Scientist: The starting design is an 83-residue minibinder against a putative restriction endonuclease from Streptomycetaceae.

Target: MAALSATDTEDPVTGLRKVPDLMVVPESEVDAVGARVSSRVVLLAVEVVSPGNPRNDLEVKARDYPAMGVPRYLVVDPRKGAGTVYSDPSQGPDGMRYRKAVPFAFGDRISVGPWSVDTSGLRTYED

Starting design: MKSRAERLEKLAKLIRSILEDPNEEKIKKMLRFAEENEGSQQDPWIAYQLKKYGFTEKQKERLREDLEEYLEIIEMEIEELEQ

Computed backbone of the complex, before any changes:
Amino acid sequence: MAALSATDTEDPVTGLRKVPDLMVVPESEVDAVGARVSSRVVLLAVEVVSPGNPRNDLEVKARDYPAMGVPRYLVVDPRKGAGTVYSDPSQGPDGMRYRKAVPFAFGDRISVGPWSVDTSGLRTYED
Amino acid sequence: MKSRAERLEKLAKLIRSILEDPNEEKIKKMLRFAEENEGSQQDPWIAYQLKKYGFTEKQKERLREDLEEYLEIIEMEIEELEQ
Repeated sequence: MAALSATDTEDPVTGLRKVPDLMVVPESEVDAVGARVSSRVVLLAVEVVSPGNPRNDLEVKARDYPAMGVPRYLVVDPRKGAGTVYSDPSQGPDGMRYRKAVPFAFGDRISVGPWSVDTSGLRTYED
Repeated sequence: MKSRAERLEKLAKLIRSILEDPNEEKIKKMLRFAEENEGSQQDPWIAYQLKKYGFTEKQKERLREDLEEYLEIIEMEIEELEQ
């Protein structure tokens, strides 16, 4: 598994494009990548909520990533000291949506698919 | 099933009722409606807060702030759908 920071990902099916703060891909896909990583090979997208546009991370991306074939989305919100792990995407009346959303507080140990992540090192914004 | 905009408008009405006069039963009703009608990512967070921290006076202020953000997100989506 390889973690890529601030790297473009694009869905060849929908044409949607994102630059997640961090994404996890199979290591074999790192060597095959030209200019962009296909979102269809991304195992996890990670976004840190911006104070200026929280709806983008909390709503827009939570709709776009499952449509792009990303099986898991981790949103981290340093404004609140909290986050959410989204998983189990499937088609419904409003399109592809994650069907499972597991919120956490900074300090929790969380499960993200096969991974256990210790969130105790995460810091809030100083406001 | 009602349209996305109609479902979100009803969810927003439930949230406004909570903001006017908070109580735990209203929140549970809103969460049940959101689950049955494909709410948003904020409903699991609200449920988590209620389960973890209970419905104390201190928690009511935190829930109010989070419900106000939730309502704003919903209202923005309704506006998009009406375009």

How does it sit?

Colleague: The structures and outcomes here are all computed, not measured. On binder helix 3, Pro44, Trp45 and Tyr48 rest against the target's strands. On helix 4, Ile73 and Met76 meet a helical patch around target Arg55, while acidic neighbours pair with the target's basic side chains. Helix 1 reaches target Asp94.

Scientist: Does M1I+R7E+Q41W do anything to binding?

Colleague: Yes, predicted binding weakens greatly. Binder Arg7 originally pairs with target Asp94, Gln41 grazes target Glu59 and Tyr86, and Met1 has no steady partner. The variant has no reliable placement. Glutamate might repel Asp94, or tryptophan might crowd the interface, but their effects can't be separated.

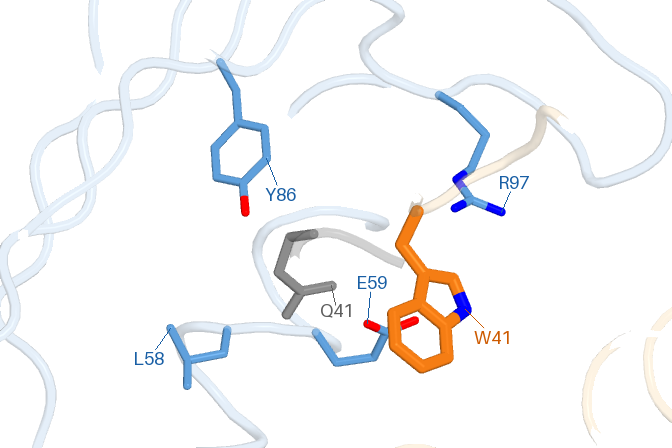
Q41W overlaid on the earlier pose, with the old side chain gray, the new one orange, and target Leu58, Glu59, Tyr86 and Arg97 blue. The close-ups each come from a single predicted structure, whose polar contacts are dashed; the text follows the consensus of the predictions, so the two can differ.

Scientist: What would you anticipate from R62M?

Colleague: A steep decline in predicted binding. Binder Arg62, on helix 4, has no steady target contact, yet with methionine the binder's position becomes uncertain. The contacts don't explain this.

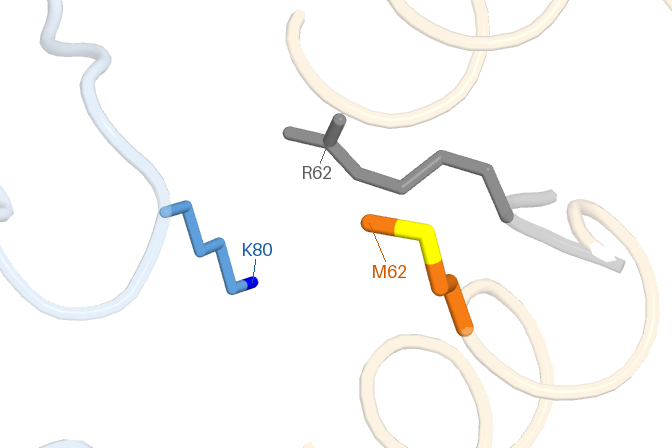
R62M with target Lys80.

Scientist: True or false: R4V+E69S+E77T changes binding very little.

Colleague: False; modelled binding deteriorates sharply. Binder Arg4 forms a salt bridge to target Asp94, Glu69 to target Arg79 and Lys80, and Glu77 to target Arg63. The replacements are all uncharged, which may be why no convincing complex emerges.

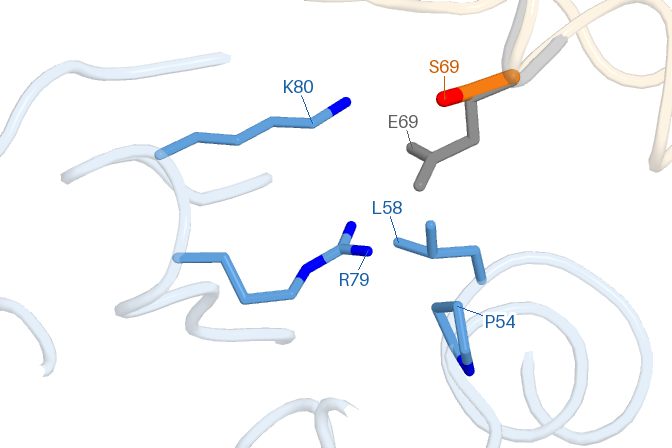
E69S overlaid on the earlier pose, with target Arg79 and Lys80.

Scientist: Does K2L+D21N+P44V affect binding at all?

Colleague: Yes, it is predicted to be far weaker, with no settled arrangement. Binder loop residues Lys2 and Asp21 lack steady partners, while Pro44 lies against target Ala101 and Pro103. Branched valine may fit poorly there, though the loop swaps could also matter.

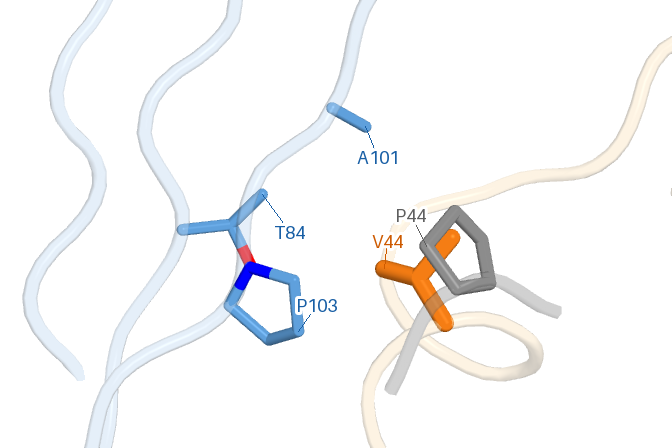
P44V with target Thr84, Ala101 and Pro103.

Scientist: What would you expect of Y48R+D66Q+E77D?

Colleague: A large predicted decline. Binder Tyr48 covers target Pro103 and Phe104 and hydrogen-bonds to Asp108, while binder Asp66 and Glu77 pair with target Lys80 and Arg63. The new contacts are uncertain, but losing a ring, removing a charge and shortening an acid could each contribute.

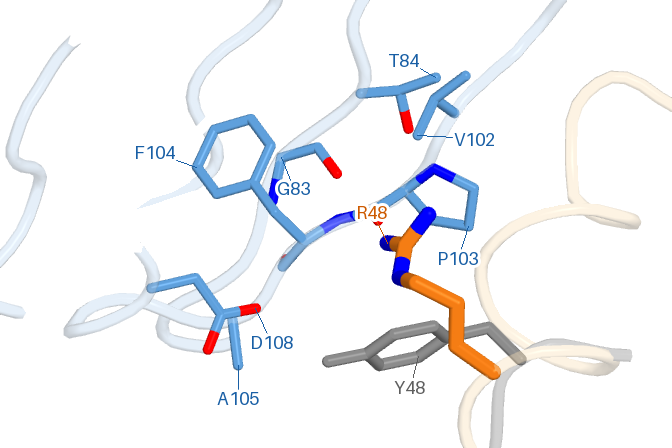
Y48R overlaid on the earlier pose, with target Pro103, Phe104 and Asp108.

Scientist: True or false: R4K+I73V+M76Y leaves binding much the same.

Colleague: False; computed binding falls a long way, and the binder can't be placed reliably. Its Ile73 originally nestles against target Arg55, Leu58 and Glu59, with Met76 also on Arg55. Valine may underfill that patch and tyrosine may crowd it, while R4K alters a partner of target Asp94.

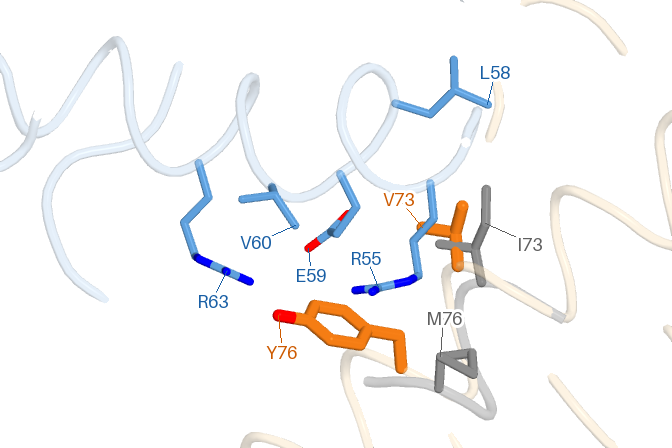
I73V+M76Y with target Arg55, Leu58 and Glu59.

Scientist: Does W45I make any difference?

Colleague: Yes, it greatly weakens predicted binding. Binder Trp45 lies over target Ala82, and isoleucine leaves no dependable fit. A broad ring probably covers that small side chain better than a compact, branched one.

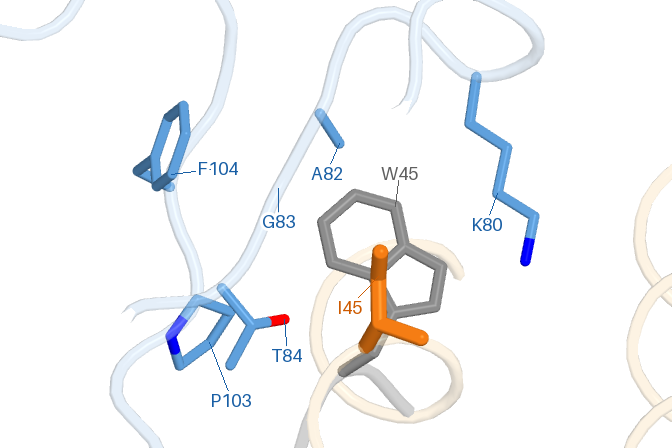
W45I with target Ala82, Thr84 and Pro103.

Scientist: What would you anticipate from R4K alone?

Colleague: A severe predicted decline, with the docking unresolved. Binder Arg4 both presses against target Asp94 and pairs with its charge. Lysine stays positive, so arginine's reach or flat, hydrogen-bonding tip may matter. This swap could account for the loss with R4K+I73V+M76Y, though that doesn't clear its companions.

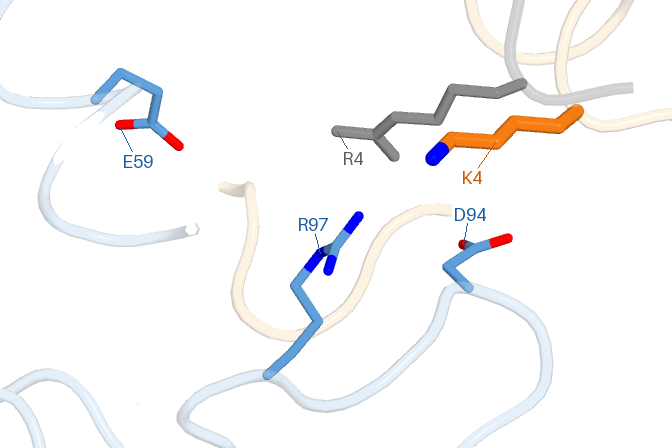
R4K with target Glu59, Asp94 and Arg97.

Scientist: True or false: P44Y+Q59V+I73F hardly changes binding.

Colleague: False; predicted binding improves, making this the best design so far, and all three swaps carry forward. Binder Phe73 keeps isoleucine's contacts and also reaches target Pro54. Tyr44 retains target Ala101 and Pro103, while binder position 59 still has no steady partner. Binder Ser40 gains a hydrogen bond to target Glu59. The aromatic rings plausibly cover more nonpolar surface, but no single swap can take the credit.

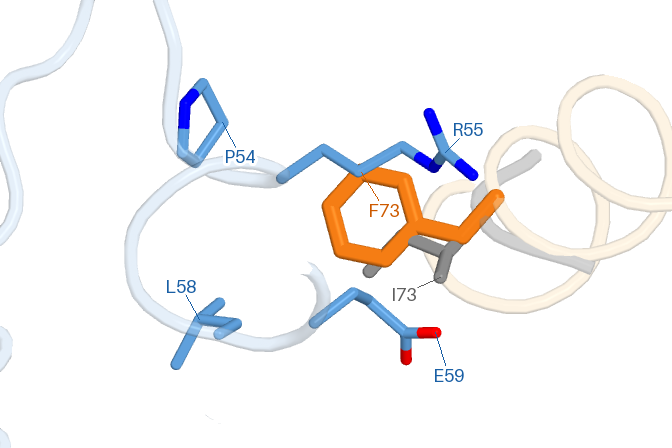
I73F with target Pro54, Arg55, Leu58 and Glu59.

Scientist: On that design, does Y44W+F73W+E80I do anything?

Colleague: Yes, modelled binding becomes much weaker, with no clear placement. Tryptophan may be too bulky where binder Tyr44 meets target Pro103 or Phe73 meets target Leu58. Replacing binder Glu80 also removes its salt bridge to target Arg55.

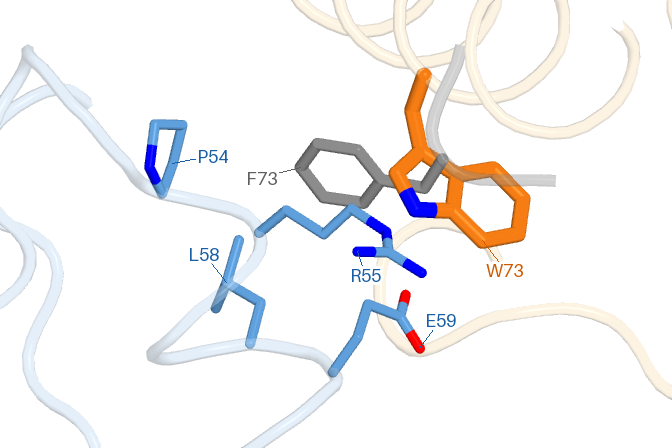
F73W with target Pro54, Arg55, Leu58 and Glu59.

Scientist: What outcome would you expect from E69N?

Colleague: A large drop in predicted binding. Binder Glu69 bridges to Arg79 and Lys80 in a target loop, and with shorter, neutral asparagine no trustworthy complex appears. As a lone swap, it suggests that charge, reach or both matter here.

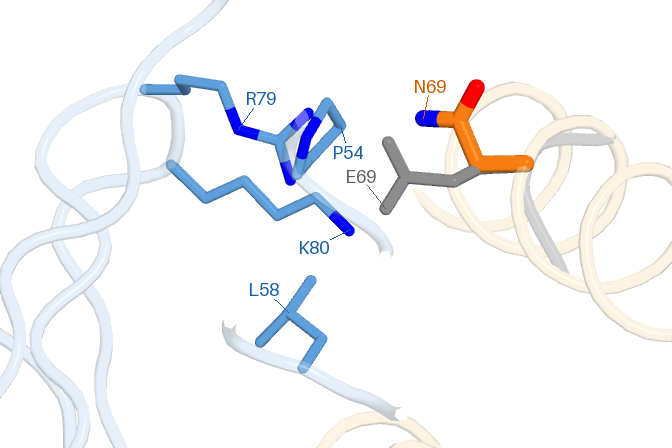
E69N overlaid on the earlier pose, with target Arg79 and Lys80.

Scientist: True or false: Y48F+E69A+E77S has little effect.

Colleague: False; computed binding deteriorates badly, leaving the new contacts unknown. Binder Phe48 lacks the hydroxyl that bonds to target Asp108, and the other swaps remove acids facing target Arg79, Lys80 and Arg63. Given E69N, losing Glu69 might be enough.

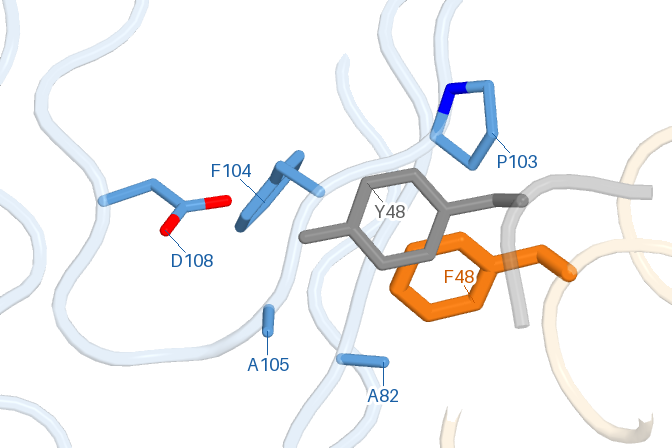
Y48F with target Pro103, Phe104, Ala105 and Asp108.

Scientist: Does Y44L+W45D+D66W alter binding?

Colleague: Yes, it is predicted to weaken greatly. Binder Leu44 keeps target Ala101 but loses Pro103. Asp45 trades packing against target Ala82 for hydrogen bonds to Thr84 and Tyr86, and binder Trp66 leans on target Lys80 without the former salt bridge. Binder Met1, Ser40 and Gln41 lose contacts too. The new polar bonds apparently don't repay these losses, perhaps because stripping water from aspartate is costly.

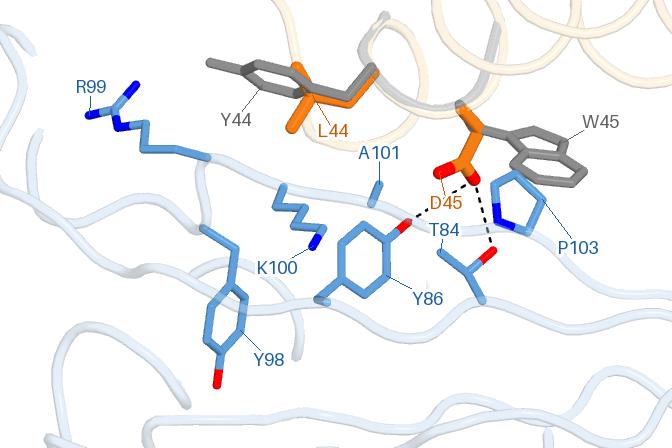
Y44L+W45D with target Thr84, Tyr86, Ala101 and Pro103, the old binder overlaid on the new pose.

Scientist: What would you anticipate from D66P+M76R+E77A?

Colleague: A major predicted decline, without a credible docking. The binder gives up the acids paired with target Lys80 and Arg63. Proline may also distort helix 4, and Arg76 puts positive charge where methionine touches target Arg55.

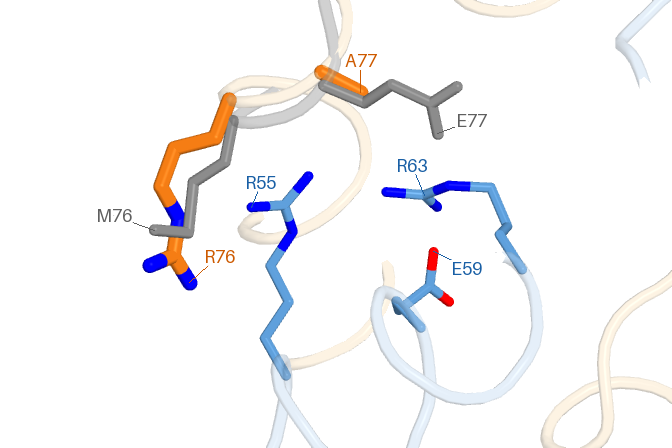
M76R+E77A overlaid on the earlier pose, with target Arg55, Glu59 and Arg63.

Scientist: True or false: Q42H changes binding very little.

Colleague: False; modelled binding improves, and the swap joins the best design so far. On binder helix 3, Gln42 brushes target Glu59 and Lys80, whereas histidine only skims Lys80. Binder Trp45 gains packing against target Ala105, but Ser40 loses its hydrogen bond, Met1 and Glu38 leave target Pro93, and binder Arg4 approaches the similarly charged target Arg63. The binder may settle differently, though these mixed changes don't clearly explain the gain.

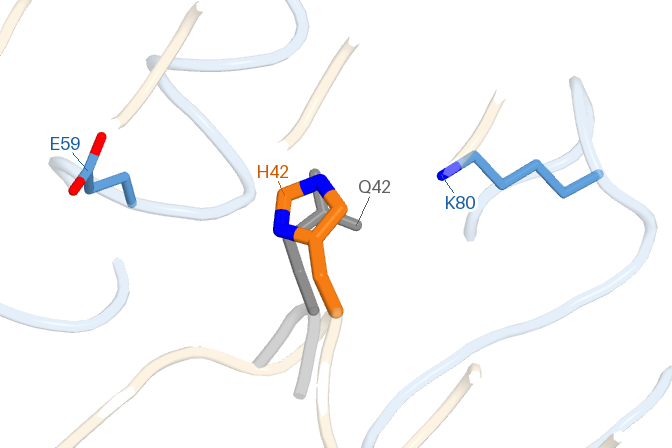
Q42H with target Glu59 and Lys80.

Scientist: Does E38D+Q41R+E77W do anything to binding?

Colleague: Yes, predicted binding weakens drastically. Binder loop residue Glu38 pairs with target Arg97, Gln41 rests on target Leu58, and Glu77 pairs with target Arg63. The variant's position is uncertain, but a shortened acid, an added positive charge and a lost acid could all suit this basic surface poorly.

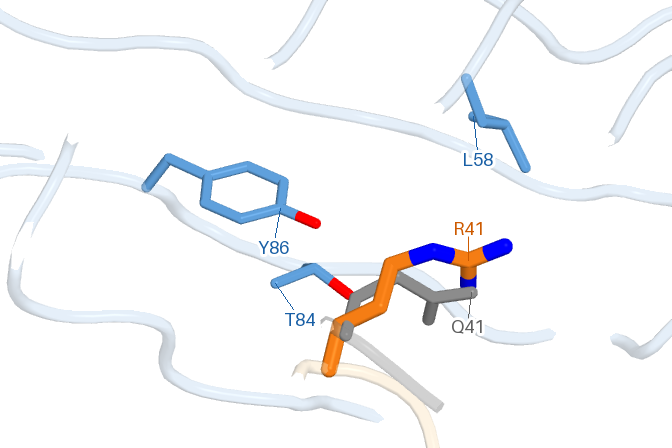
Q41R with target Leu58, Thr84 and Tyr86.

Scientist: Which design comes out best overall?

Colleague: The one carrying Q42H+P44Y+Q59V+I73F. Its predicted binding is far better than the starting design's, and its interface is modelled with confidence.

Final design: MKSRAERLEKLAKLIRSILEDPNEEKIKKMLRFAEENEGSQHDYWIAYQLKKYGFTEKVKERLREDLEEYLEFIEMEIEELEQ

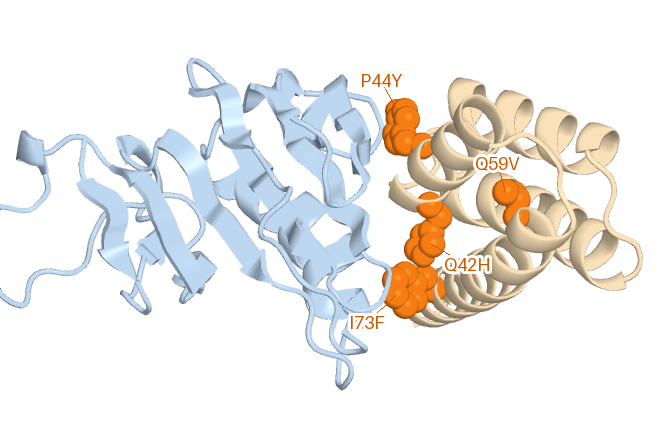
The whole final complex, with the target pale blue, the binder pale orange and the side chains changed from the start as orange spheres.

Scientist: So what does this target want from a binder?

Colleague: The predictions favor aromatic packing bordered by complementary charges. On binder helix 3, that means Tyr44 against target Ala101 and Pro103, Trp45 against target Ala82 and Ala105, and Tyr48 across target Pro103 to Ala105, with His42 nearby. On helix 4, it means Phe73 on the patch around target Leu58, and Met76 against target Arg55.

Around these, they favor acids at binder positions 66 and 69 for target Lys80 and Arg79, and at 38, 77 and 80 for target Arg97, Arg63 and Arg55. Binder Arg7 and Lys52 complement target Asp94 and Asp108.

Single swaps give the clearest case for His42 and for keeping binder Trp45, Glu69, Arg4 and even Arg62, despite its lack of a steady contact. The other preferences rest on contacts and grouped swaps. The predictions argue against neutralizing the interface acids, replacing the rings with smaller or charged side chains, or assuming that a bigger ring always fits better.